Sequence variants of a minibinder against a sigma factor region 4 protein

The target was an RNA polymerase sigma factor 70 region 4 type 2 domain-containing protein from Micromonosporaceae.

Target sequence: MSVVDGSAALLPEPADEEAAQQADDARLKEIYDEEFGTFSVQSYRIAEGILRAGWRDHEAVKDALQTAYLHGRVHWPKIRSYTKPIAWIITTARNRLLKEHDRGRRETATAPEDLPTGAQPSLADTWEAQETYRGWLQQLPPRHAEVFQMSRHGFSNEEIARTLGLADTSVRHYKAAANRQLRQLAEQAGYKDSDSRRRPGGAHGSR

Starting binder sequence: SSLERIKAFLSSVAPDMNEDDRRELRDLLRKAAEAIDSGATPEELRSYQRQFGRLYMRVIIDYLFYGGN

Co-folded model of the target and the binder:
Amino acid sequence: MSVVDGSAALLPEPADEEAAQQADDARLKEIYDEEFGTFSVQSYRIAEGILRAGWRDHEAVKDALQTAYLHGRVHWPKIRSYTKPIAWIITTARNRLLKEHDRGRRETATAPEDLPTGAQPSLADTWEAQETYRGWLQQLPPRHAEVFQMSRHGFSNEEIARTLGLADTSVRHYKAAANRQLRQLAEQAGYKDSDSRRRPGGAHGSR
Amino acid sequence: SSLERIKAFLSSVAPDMNEDDRRELRDLLRKAAEAIDSGATPEELRSYQRQFGRLYMRVIIDYLFYGGN
């Protein structure tokens, strides 16, 4: 029976526990920095596309998003566990935009009428296709455009309502209205539902 | 750069793409990358940009008529 008595037993030093805690904290911060960086790269263009659909001052959108991502980094330990952390970014940026807008700034998109069909999108390259679609969005009322863009990116009606500060019934209304308006613009530009390349059983089911 | 534009494209449409769309996108990306590596002319690169643009618009149109919840 070999027994080694702990005559070299050392007291657990508070400095050793503090050093281990500091190493854990540093490792956690490094994980969060990398995680938030990945989140930012993956989410920025989506957030920008949603807000630019409803806000004509695109420099203000860029500034609001920059500020929102700076705050998002600070709050990352909490918001990383949200179902959609990008919604927090959009809300934060939108709240900043609303505060600045309320200082008497006039909204040029208050004219709700549809634009004439001037663009022919038949052989557009990537940038022309994006500009055509952005042009259609700009013809919608800002709330309709924002709601439609969020819906396209997989946000539920409840998530859209919370993020944009809308009633649930308003979200369903804005989605339906935006879809009708965009279909009309697409048809005026020469796109038809019969030109879709969905399978013949395209009415067959869910996505 | 061309890569940054492709990343912006993917961010704009990726959630709406079905499996066939994703396969077509992967094929396009592979072909464009091979063309760039072999010294593609500006005209060849614009041809790929048009193909990405057509895919983008098709995804949008399909969503408007068939994919909206």

All structures were predicted, and each mutation's effect was inferred from those predictions rather than measured.

1. Ser12Asp changed a serine in the binder's first helix that made a backbone hydrogen bond to target Arg152. Predicted affinity rose, and the mutation was kept. Asp12 retained that bond and added a salt bridge to the arginine, which probably outweighed binder Ile60 losing contact with the same residue.

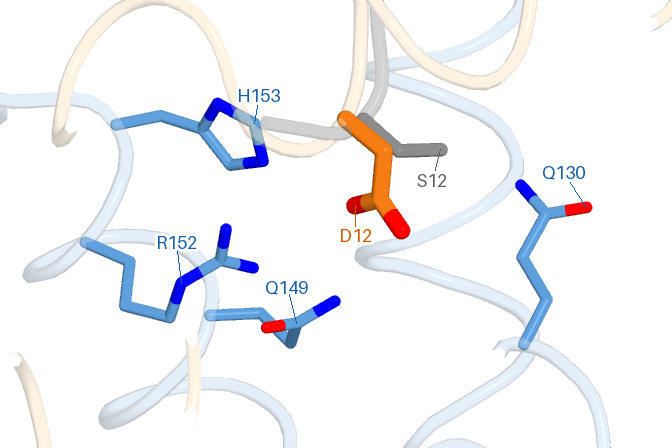
Ser12Asp near target Arg152 and His153, with the old side chain gray, the new one orange and target residues blue. Only one of the repeated predictions is pictured each time, with dashes for its possible hydrogen bonds; the text goes by what most predictions agree on, which may be fewer bonds.

2. Phe9Ile replaced a first-helix ring that had no consistent target contact. Predicted binding improved, and Ile9 was carried forward. It nestled against target Thr126, Trp127 and Gln130, while binder Asp12 gained a hydrogen bond to target His153. The compact, branched side chain apparently fitted this surface better.

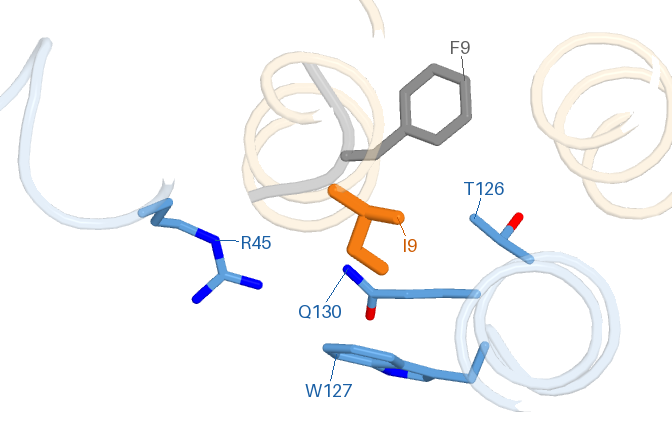
Phe9Ile beside target Thr126, Trp127 and Gln130.

3. Ile9Val removed one carbon from the side chain touching target Thr126, Trp127 and Gln130. Predicted binding was essentially unchanged, so isoleucine stayed. Valine reached Thr126 and Gln130 but not Trp127, suggesting that the tryptophan contact was dispensable.

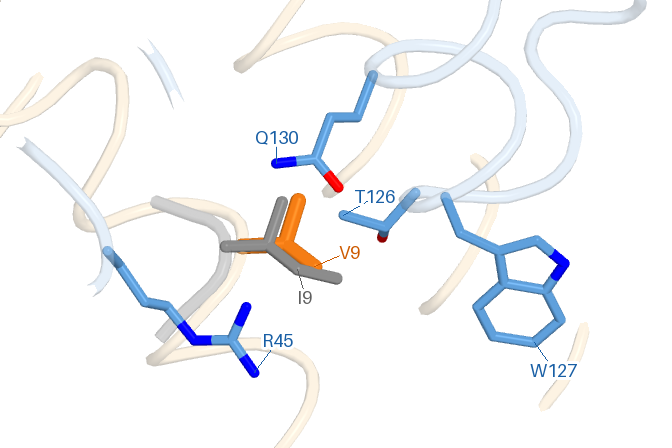
Ile9Val with target Thr126, Trp127 and Gln130.

4. Arg58His altered a residue in the binder's third helix with no regular partner on the target. Predicted affinity held level, and Arg58 remained. Histidine leaned against target Arg197, while binder Asp12 lost its bond to target His153; these changes may have been minor or offsetting.

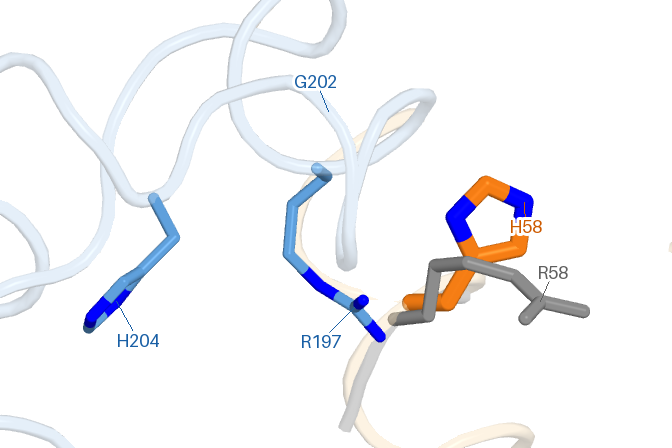
Arg58His near target Arg197 and His204.

5. Asn18Tyr+Tyr63Gln+Tyr66Ala changed a loop residue that grazed target Arg198 and two third-helix tyrosines. Tyr63 had rested on target Phe148 and Arg152, while Tyr66 hydrogen-bonded to target Asp193 and Asp195. The combination was predicted to destabilize the complex and was dropped. Tyr18 and Gln63 hydrogen-bonded to target Arg199 and Arg152, respectively, but the binder shifted and its Asp12 salt bridge broke. Losing the two rings plausibly hurt, though no single mutation could be blamed.

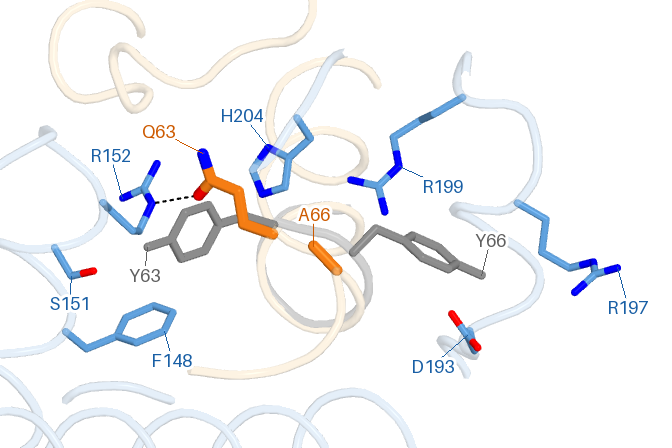
Tyr63Gln+Tyr66Ala among target Phe148, Arg152, Asp193 and Arg197.

6. Asp62Trp put a bulky ring where the third helix only brushed target Ser194, Arg197 and Arg198. It was expected neither to help nor to hurt, and was not kept. Trp62 lay against target Ser196, a contact perhaps too peripheral to matter.

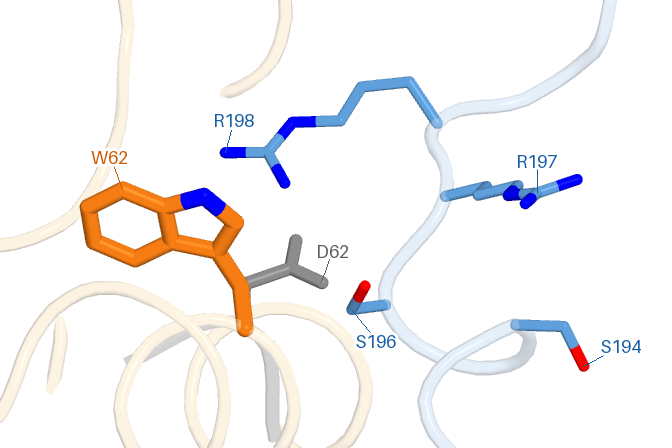
Asp62Trp beside target Ser194, Ser196, Arg197 and Arg198.

7. Leu64Ala truncated a third-helix residue that sat against target Phe148 and Leu182 and made backbone hydrogen bonds to target Asn179 and Arg183. Predicted affinity fell sharply, so leucine stayed. Alanine kept only the Arg183 bond, the binder shifted, and its Phe65 lost contact with target Glu187. A methyl group was probably too small to fill this hydrophobic site.

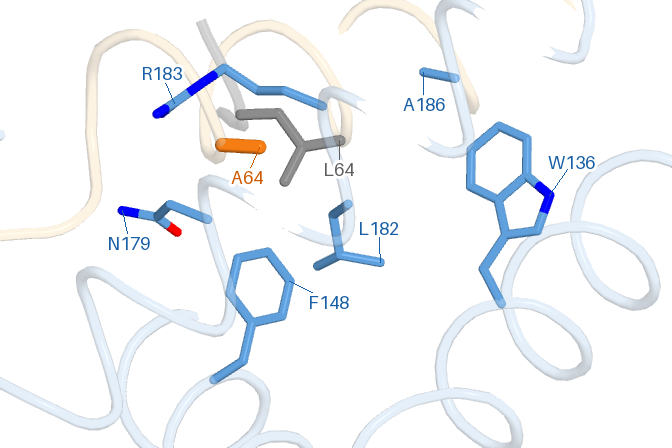
Leu64Ala facing target Phe148, Asn179, Leu182 and Arg183.

8. Leu64Ile swapped the same leucine, against target Phe148 and Leu182, for its isomer. Predicted binding roughly matched the best design so far, which was retained. Isoleucine instead touched target Trp136, Leu182 and Arg183, without the backbone bonds. Together with the alanine mutant, this suggested that nonpolar bulk mattered more than exact shape.

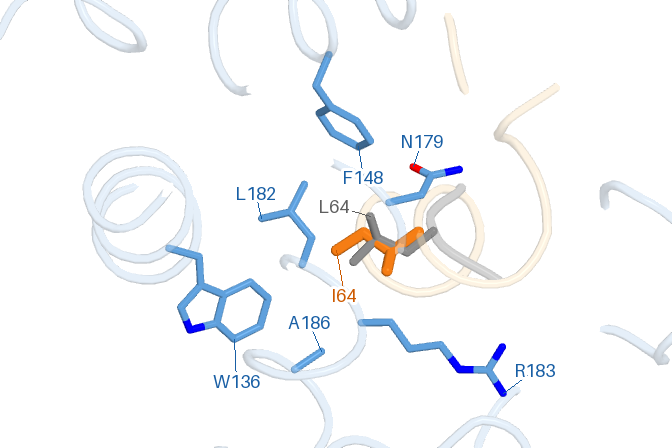
Leu64Ile among target Trp136, Phe148, Leu182 and Arg183.

9. Met57Leu changed a third-helix residue lodged among target Ala129, Thr132, Trp136 and Tyr191. Predicted affinity hardly moved, and methionine stayed. Leucine kept all these partners except Trp136, apparently covering enough of this largely nonpolar patch.

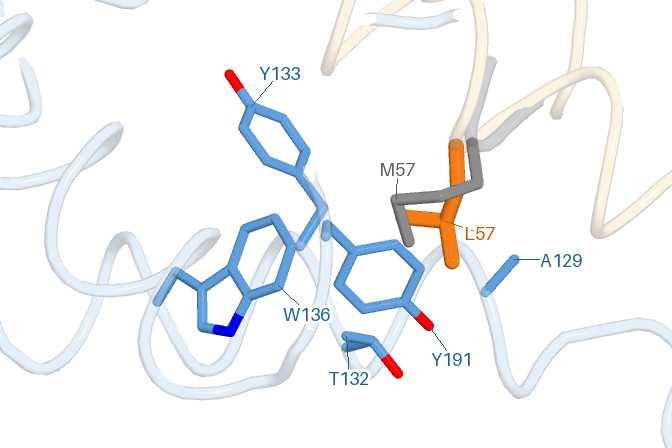
Met57Leu with target Ala129, Thr132, Trp136 and Tyr191.

10. Met57Ile+Arg58Leu+Asp62Pro replaced that methionine and two third-helix residues with little or no target contact. Predicted binding was greatly reduced, and the mutant was discarded. The binder docked differently, with Leu58 against target Tyr133, Trp136 and Leu182, and Pro62 against target Tyr133 and Arg152. Proline lacks the amide hydrogen that helices rely on and may have distorted this one, but its effect was not isolated.

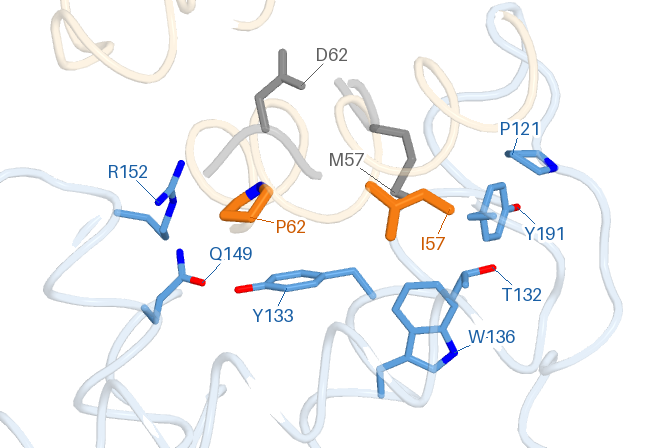
Met57Ile+Asp62Pro near target Tyr133, Trp136, Arg152 and Tyr191.

11. Asp21Thr+Tyr56Phe+Asp62Leu removed the hydroxyl from a third-helix ring lying on target Ala129, Gln130 and Tyr133, and replaced two binder aspartates with little or no target contact. The set was expected to hurt and was not adopted. Phe56 kept the ring's partners, but the binder shifted, breaking the salt bridge from its Asp16 to target Arg152. The contacts did not reveal which mutation was responsible.

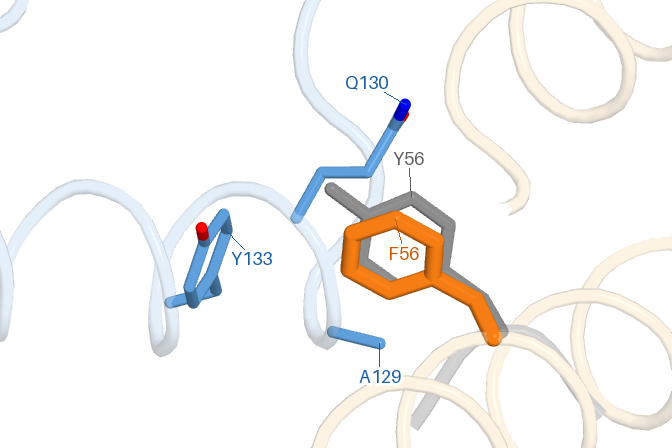
Tyr56Phe against target Ala129, Gln130 and Tyr133.

12. Ala8Asp+Asp16Asn+Leu25Tyr spanned the binder's first two helices. Ala8 had skimmed target Arg45, Asp16 had formed a salt bridge with target Arg152, and Leu25 had no lasting target contact. The mutant was predicted to stabilize the complex and became the best design so far. Asp8 formed a salt bridge with Arg45, Asn16 hydrogen-bonded to both the backbone and side chain of Arg152, and Tyr25 stayed off the interface. Binder Asp12 also gained a hydrogen bond to target Gln149. The richer polar network likely helped, though the credit could not be divided.

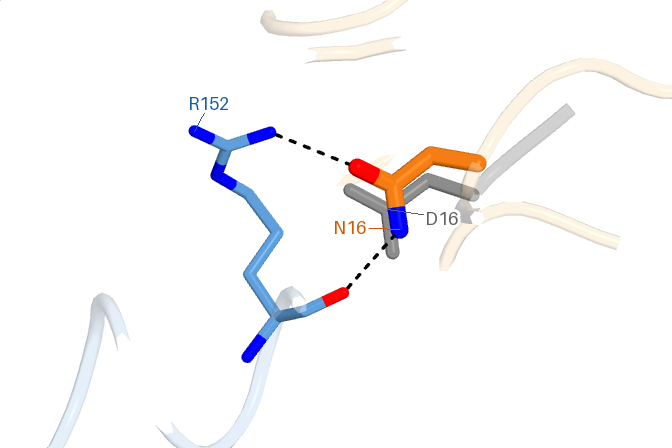
Asp16Asn beside target Arg152.

13. Arg50Thr shortened a third-helix residue that touched target Ala124 and bonded to it backbone to backbone. With predicted binding about the same, arginine was retained. Threonine preserved that bond and added another to the Ala124 backbone, hinting that the long side chain was unnecessary.

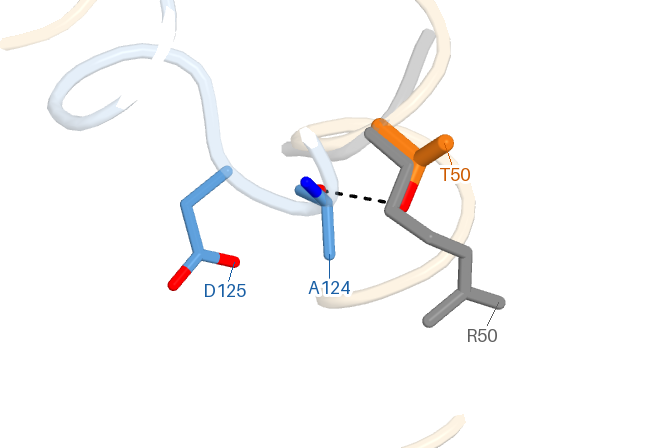
Arg50Thr next to target Ala124 and Asp125.

14. Glu19Lys+Gly53Tyr+Tyr63Phe altered a second-helix glutamate outside the interface, a third-helix glycine grazing target Asp125, Thr126 and Ala129, and the tyrosine on target Phe148 and Arg152. Predicted affinity fell, and none was kept. Tyr53 hydrogen-bonded to the backbone of target Thr126 and Phe63 held its contacts, but binder Asp12 lost bonds to target Gln149 and His153. Bulk in place of glycine may have nudged the binder, although the other mutations could have contributed.

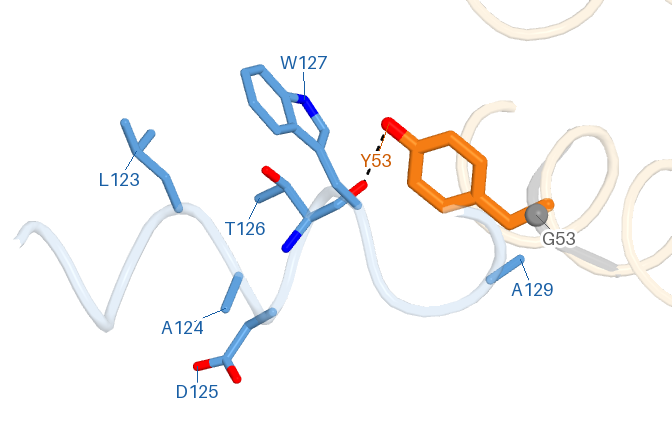
Gly53Tyr near target Asp125, Thr126 and Ala129.

15. Arg58Lys exchanged one positive side chain for another at a position without persistent target contact. Predicted binding was effectively unchanged, and arginine stayed. Lysine found no stable partner either, which likely explained the tolerance.

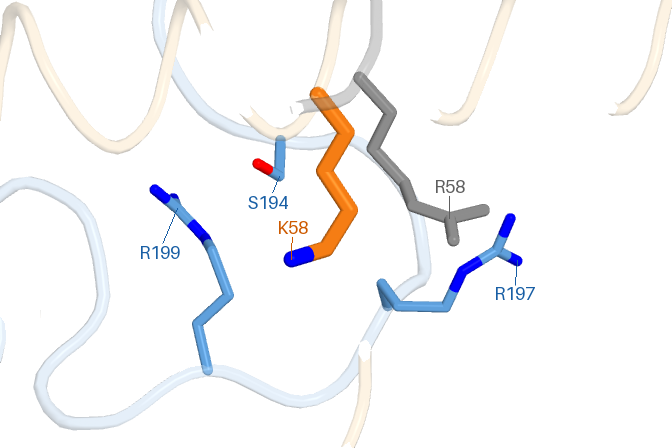
Arg58Lys with target Ser194, Arg197 and Arg199.

The best design overall carried Ala8Asp+Phe9Ile+Ser12Asp+Asp16Asn+Leu25Tyr, and its predicted binding was much improved over the start.

Final binder sequence: SSLERIKDILSDVAPNMNEDDRREYRDLLRKAAEAIDSGATPEELRSYQRQFGRLYMRVIIDYLFYGGN

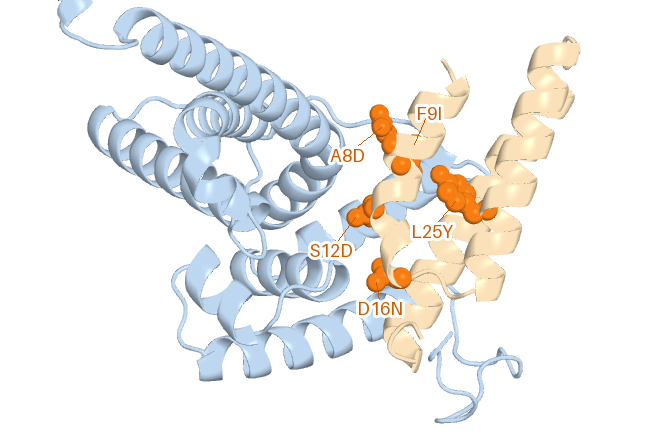
The final complex, with the target pale blue, the binder pale orange and side chains differing from the start as orange spheres.

On the binder's first helix, the predictions favored aspartate at 12 for target Arg152 and a branched hydrophobic residue at 9 for target Thr126 and Gln130. Aspartate at 8, facing target Arg45, and asparagine at 16, facing Arg152, were favored as part of a group.

On the third helix, they favored leucine or isoleucine at 64 near target Leu182, and methionine or leucine at 57 near target Thr132 and Tyr191. Binder Tyr56, Ile60, Ile61, Tyr63, Phe65 and Tyr66 completed this face, though none was varied alone, while positions 50, 58 and 62 tolerated the single substitutions tried. The clearest thing to avoid was shrinking position 64. Proline at 62, bulk at 53 and removing the rings at 63 and 66 were also suspect, but appeared only in combinations.